Side-chain swaps in a minibinder against the DUSP7 rhodanese domain

This site on the rhodanese domain of human dual specificity protein phosphatase 7 (DUSP7) asks a binder to cover leucines and aromatic rings while accommodating the charged and polar groups beside them. The binder here is a helical protein of 64 residues. All structures and binding outcomes described below are computed predictions, not measurements.

Target sequence: GGASLLLLDCRPHELFESSHIETAINLAIPGLMLRRLRKGNLPIRSIIPNHADKERFATRCKAATVLLYDEATAEWQPEPGAPASVLGLLLQKLRDDGCQAYYLQGGFNKFQTEYSEHCE

Starting binder sequence: MNEEHKALAAQIIRSLKDKNAREVLIWFKLFRKAFRGDPGFREAVDYIDRTLKRLLRERERAAQ

Backbone model:
Amino acid sequence: GGASLLLLDCRPHELFESSHIETAINLAIPGLMLRRLRKGNLPIRSIIPNHADKERFATRCKAATVLLYDEATAEWQPEPGAPASVLGLLLQKLRDDGCQAYYLQGGFNKFQTEYSEHCE
Amino acid sequence: MNEEHKALAAQIIRSLKDKNAREVLIWFKLFRKAFRGDPGFREAVDYIDRTLKRLLRERERAAQ
């Protein structure tokens, strides 16, 4: 089938605006929406502020290969009883929606340190 | 390497078919950092890494 690749930056909008990995779509989750995300009541497309990026995600998200990053998460383990991070909630939601979702080890900080030429 | 990892590599190659060499290079570096929380996934990443390096060389040749 027609595979697509998406890069999602789940950091706050201000950090994304300051610098981000090329091609990334920002998922800027307002604090008020975190409860809805935890309950699974928040469609991923609804938290994409840029209209063109929202449309790109909406047309490509099914069966997409998705890479997700936050500021600095080195390792994420889905464990019962542990508090869910924003990254972990988004990974689970993406996987529930049918995406092959992965995350970048070390987040933006590690990628920027190693590959600053690919950050804008 | 198992059939799931070969299928993933083929899917990635198909997804890069319409991208220029710069875009392929960025995705190559992104996938090197990718992780699913599965320690056994590292072997698959190494295979994908070699495949993407080959694709990058092919795209750079084609862009000339």

In the starting model, the binder's second helix lays Trp27, Leu30 and Phe31 against a patch that includes target Leu5, Leu7 and Leu67, while its first helix sits by the target's N-terminal residues. Each step makes one or more swaps in the parent sequence, meaning the best-ranked design up to that point.

Step 1 combines R14E in the first helix with K29A and L30V in the second. Binder Arg14 grazes target Gly1, Lys29 lies against target Tyr115, hydrogen-bonds to His118 and pairs with Glu117, and binder Leu30 touches target Leu7, Ile21, Leu104 and Phe111. Predicted binding is improved, and all three swaps are kept. Glu14 now meets target Gly2, Ala29 rests on target Phe111 and Tyr115, and Val30 trades target Ile21 for Leu67. Smaller side chains may let the helix settle onto the hydrophobic surface, but no single swap can be credited.

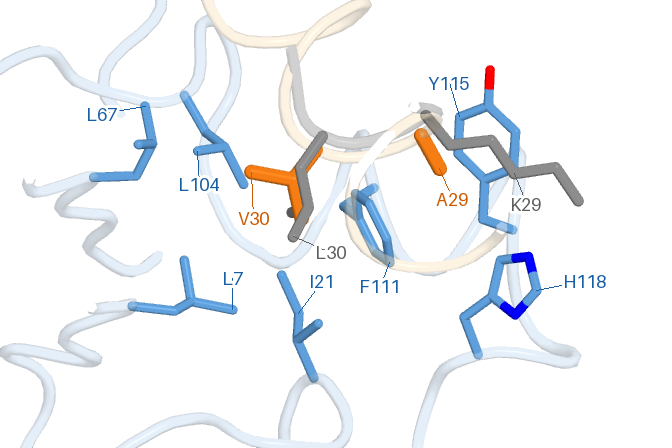
L30V and K29A beside target Leu7, Leu67, Phe111 and Tyr115, with old side chains in gray, new ones in orange and target residues in blue. In every panel, a dashed line is a polar contact in that particular model; a bond that most other predictions lack is treated as absent in the text.

Step 2 makes R32F in the second helix, where the arginine only brushes target Tyr115. The swap is predicted to be strongly deleterious and is dropped. The binder cannot be placed reliably, so there are no new contacts to read. This peripheral position may prefer a flexible, charged side chain to a hydrophobic ring, though the faint original contact does not explain so large a loss.

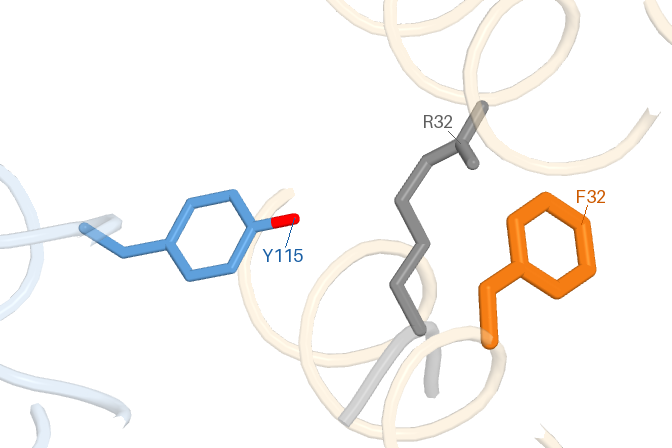
R32F, shown with target Tyr115.

Step 3 makes R36A in the loop after the second helix, where the arginine lightly touches target Gln105. The variant ranks better and becomes the parent sequence. Ala36 has the same marginal contact, and binder Arg22 no longer presses against target Glu22. The contacts offer no clear reason for the gain.

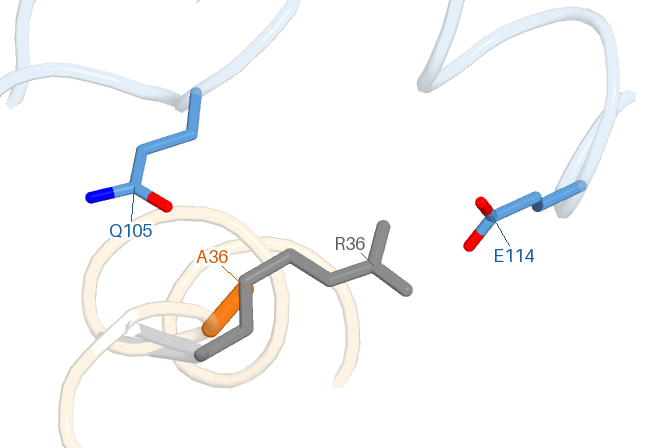
R36A, shown with target Gln105 and Glu114.

Step 4 makes E14S, replacing the glutamate that rests against target Gly2. Predicted binding is essentially unchanged, and Glu14 stays. Serine scarcely reaches Gly2, while binder Gln11 picks up target Ala3 and binder Lys33 picks up target Lys110. Neither the length nor the negative charge of glutamate appears essential here.

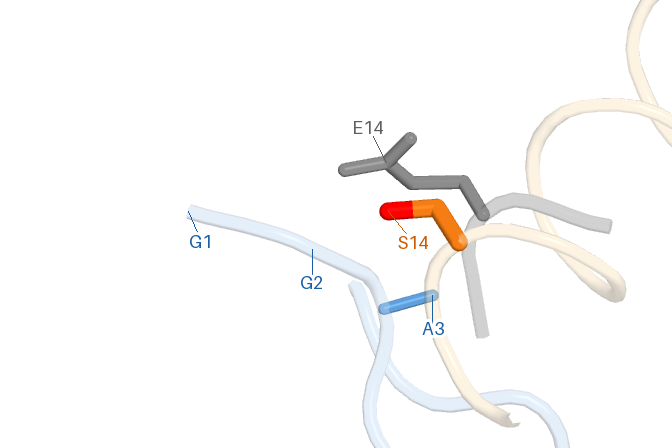
E14S beside target Gly1, Gly2 and Ala3.

Step 5 pairs L25R with I26H in the second helix. Binder Leu25 just reaches target His118, and Ile26 sits against target Glu22 and His118. The variant ranks far worse, and neither swap is kept. No dependable bound arrangement emerges. Making two adjacent hydrophobic residues polar may disturb the interface or the binder's own fold, and their effects cannot be separated.

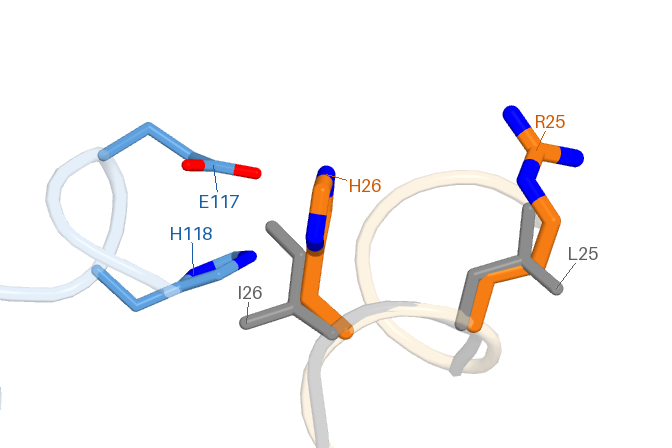
I26H and L25R with target Glu117 and His118, the old binder overlaid on the new pose.

Step 6 pairs I26D with W27Y. Binder Ile26 touches target Glu22 and His118, while Trp27 spreads across the target's strand residues Leu5, Leu6, Leu7 and Leu67. The modelled interface deteriorates sharply, so the parent sequence stands. The binder's placement becomes uncertain. Aspartate would put a negative charge near target Glu22, and tyrosine offers the leucines a smaller ring with a polar hydroxyl, so either or both could be responsible.

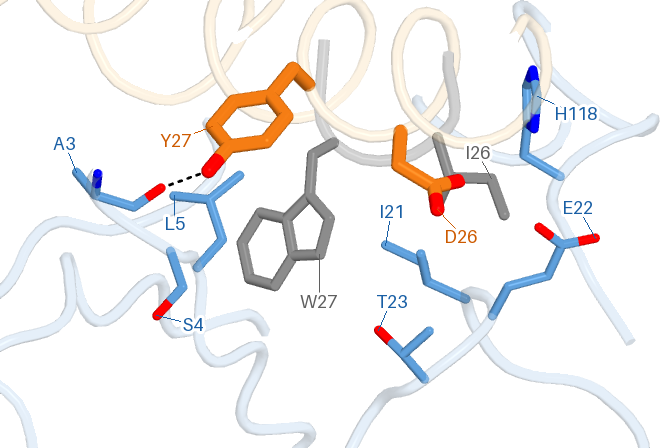
W27Y and I26D, shown with target Leu5, Ile21, Glu22 and His118.

Step 7 makes K33M near the end of the second helix. The lysine lies along target Leu104, Phe111 and Tyr115, forms a salt bridge with Glu114 and shares a backbone hydrogen bond with Gln105. The swap is predicted to be neutral and is not adopted. Met33 keeps target Leu104 and Phe111 and adds Gly106, Gly107 and Lys110, while the backbone of binder Ala34 now bonds to Gln105. The new packing may offset the lost salt bridge.

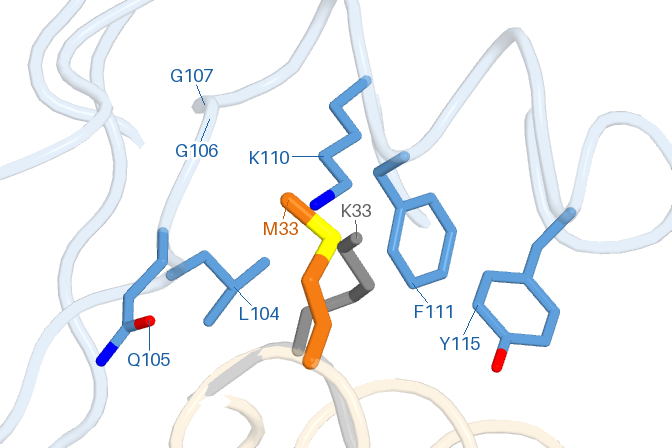
K33M among target Leu104, Gln105, Lys110, Phe111 and Tyr115.

Step 8 combines Q11K and K33V. Binder Gln11, in the first helix, hydrogen-bonds to target Gln100, and Lys33 has the contacts just described. The variant ranks about level with the parent sequence, which is retained. Lys11 preserves the bond to Gln100 and touches target Ala3. Val33 loses target Glu114 but holds Leu104, Phe111, Tyr115 and the backbone bond, again suggesting that nonpolar contact can suffice at this position.

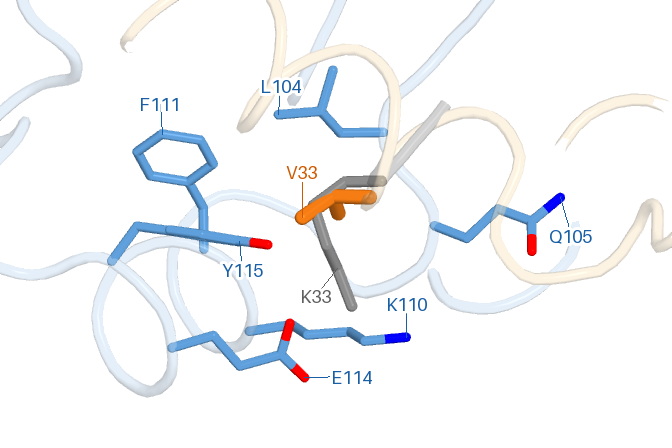
K33V, shown with target Leu104, Gln105, Phe111, Glu114 and Tyr115.

Step 9 combines L8F and Q11K in the first helix. Binder Leu8 only skims target Tyr102, and Gln11 bonds to target Gln100. The modelled interface improves, and both swaps enter the parent sequence. Phe8 lies against Tyr102, Lys11 touches target Ala3 and bonds to Gln100 and the Ala63 backbone, and binder Ile12 gains target Thr65. Since Q11K also appeared in a neutral pair, the aromatic contact is a plausible source of the gain, although the two swaps may act together.

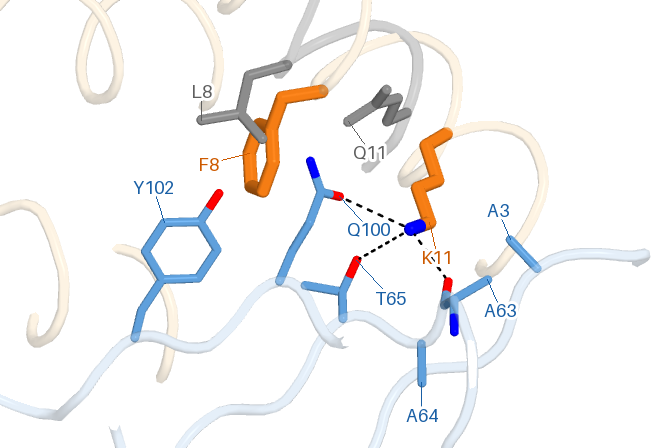
Q11K and L8F with target Ala3, Ala63, Thr65, Gln100 and Tyr102.

Step 10 makes K19E and F41Y. Binder Lys19, in a loop, has no persistent target contact, and Phe41, in the third helix, now only grazes target Tyr102. The pair is predicted to be beneficial and is carried forward. Glu19 still has no lasting partner and Tyr41 remains marginal, so the contacts leave this result unexplained. The shift in overall charge is one possible cause.

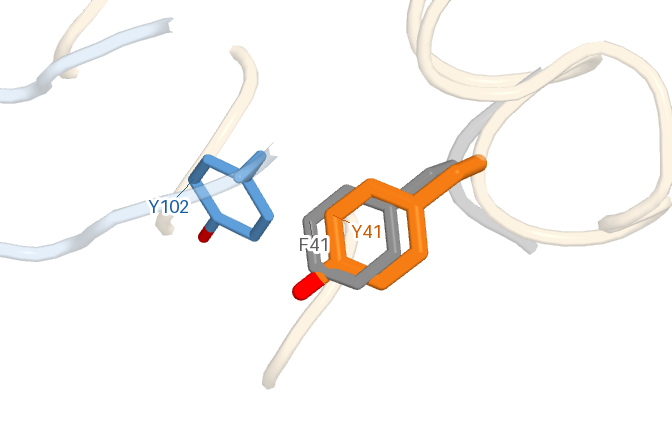
F41Y, shown with target Tyr102.

Step 11 combines E14R and I26F. Binder Glu14 now lightly touches target Gly1, while Ile26 still meets target Glu22 and His118. Predicted binding is greatly reduced, and both swaps are discarded. Arg14 finds no stable contact, Phe26 additionally reaches target Leu7 and Ile21, and the binder shifts. Its Phe8 leaves target Tyr102 for Leu5, its Glu4 takes up Tyr102, and its Lys11 loses the bonds to target Ala63 and Gln100. Either the restored positive charge or the bulkier ring could drive this displacement.

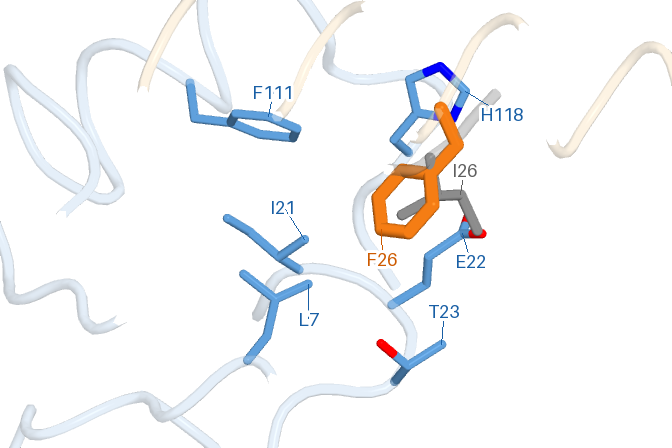
I26F among target Leu7, Ile21, Glu22 and His118.

Step 12 combines I26F, K33V and A36S. In the parent sequence, Ile26 contacts target Glu22 and His118, Lys33 pairs with target Glu114 beside Leu104, Phe111 and Tyr115, and Ala36 brushes target Gln105. Together the swaps are predicted to be neutral, and none is kept. Phe26 adds target Ile21, Val33 trades target Glu114 for Lys110, and Ser36 hydrogen-bonds to target Gln105 and Lys110. Binder Trp27, however, loses target Leu6 and Leu7, so gains at the rim may be cancelled at the centre.

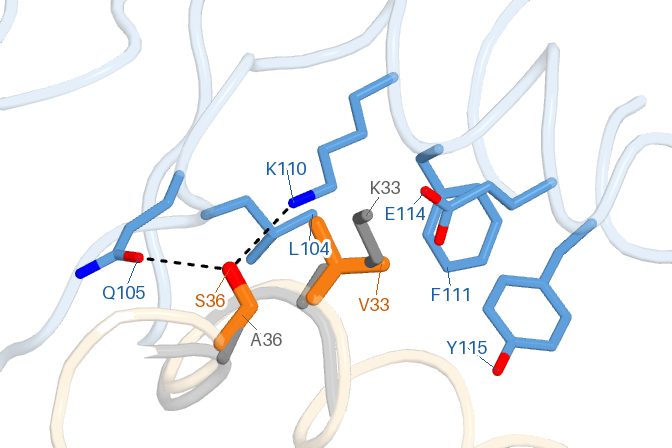
K33V and A36S with target Leu104, Gln105, Lys110 and Glu114.

Step 13 makes only I26F and K33V, replacing the same isoleucine by target His118 and lysine by target Glu114. Predicted binding is about the same, and the parent sequence remains. Phe26 and Val33 make the contacts seen in step 12, and binder Trp27 again loses target Leu6 and Leu7. Phenylalanine is thus tolerated, at least alongside Val33, which points to Arg14, alone or with Phe26, as the likelier problem in step 11.

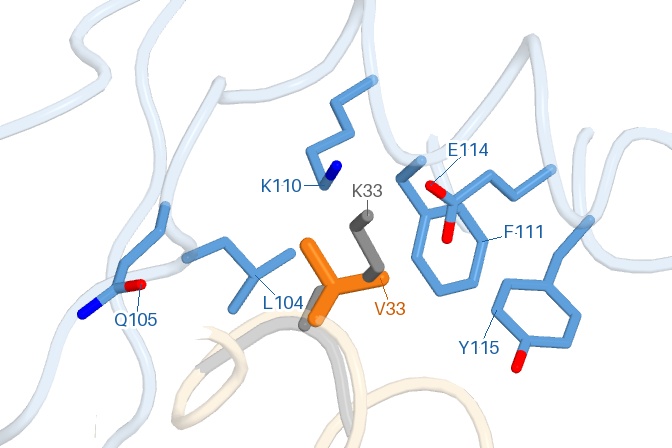
K33V beside target Leu104, Lys110, Phe111 and Tyr115.

Step 14 pairs K33V with A36S, changing the lysine that bridges to target Glu114 and the alanine that skims target Gln105. The variant ranks neither better nor worse and is set aside. Val33 touches target Leu104, Lys110, Phe111 and Tyr115 but lacks the salt bridge and the backbone bond. Ser36 bonds to target Gln105 and Lys110, which may simply replace the polar contacts that were lost.

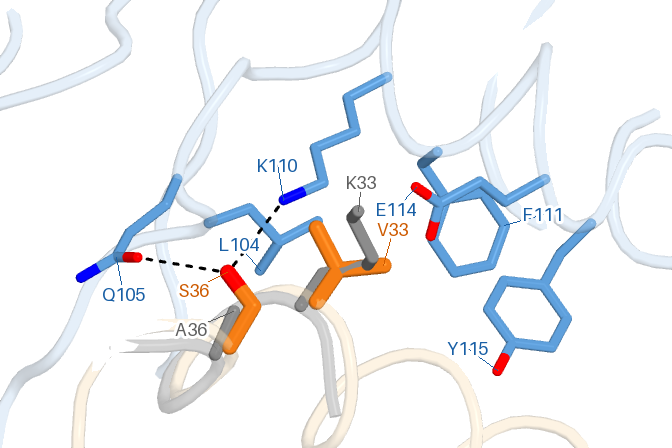
K33V and A36S, shown with target Gln105, Lys110, Phe111 and Glu114.

Step 15 makes F31Y in the second helix, where the phenylalanine rests on target Leu67. The swap is predicted to be severely deleterious, and Phe31 stays. The model gives no trustworthy placement for the variant. Because the only addition is a hydroxyl, the likely reason is that this hydrophobic spot has no room or no hydrogen-bond partner for it.

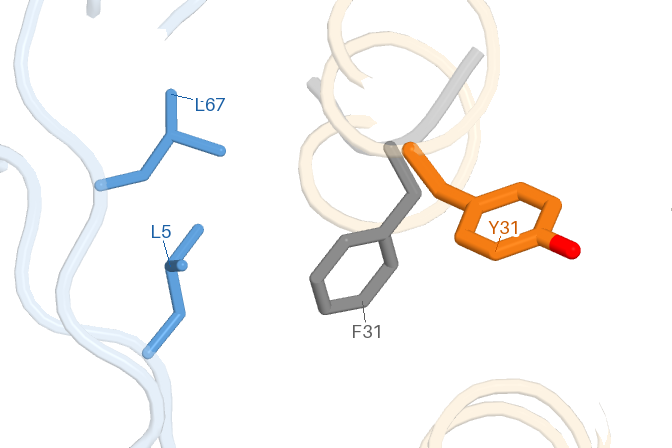
F31Y, shown with target Leu5 and Leu67.

The best design overall is the one from step 10, carrying L8F, Q11K, R14E, K19E, K29A, L30V, R36A and F41Y. It ranks far better than the starting design, and its interface is predicted with confidence.

Final binder sequence: MNEEHKAFAAKIIESLKDENAREVLIWFAVFRKAFAGDPGYREAVDYIDRTLKRLLRERERAAQ

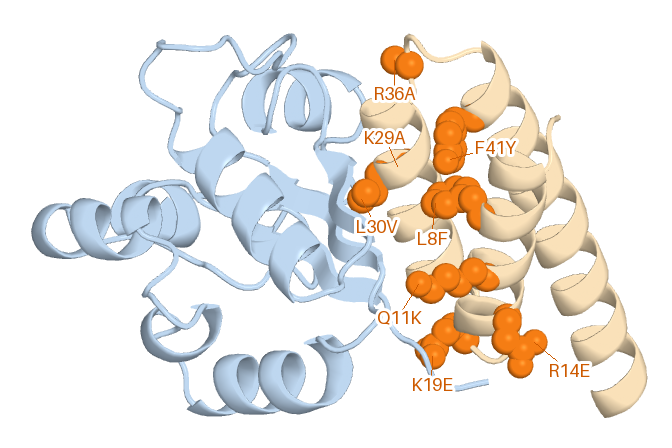
The final complex, with the target in pale blue, the binder in pale orange and the side chains that differ from the start as orange spheres.

Against this target, the predictions favor a hydrophobic face on the binder's second helix. Trp27 and Phe31 cover the target's strand leucines, while the compact Ala29 and Val30, introduced together, sit against target Phe111. Ile26 suits the edge by target Glu22 and His118, with binder Arg22 pairing with that glutamate. Position 33 appears to need nonpolar contact with target Leu104 and Phe111, which lysine, methionine and valine all supply. On the first helix, the favored pair is Phe8 against target Tyr102 and Lys11 donating hydrogen bonds to target Ala63, Thr65 and Gln100.

At the periphery, the predictions favor glutamate or serine at binder position 14 and a small residue at 36, with arginine probably best avoided at both. Glu19 and Tyr41 are favored as a pair, for reasons that are unclear. The predictions argue against tyrosine at 31, phenylalanine in place of Arg32, and the paired polar swaps tried across positions 25 to 27.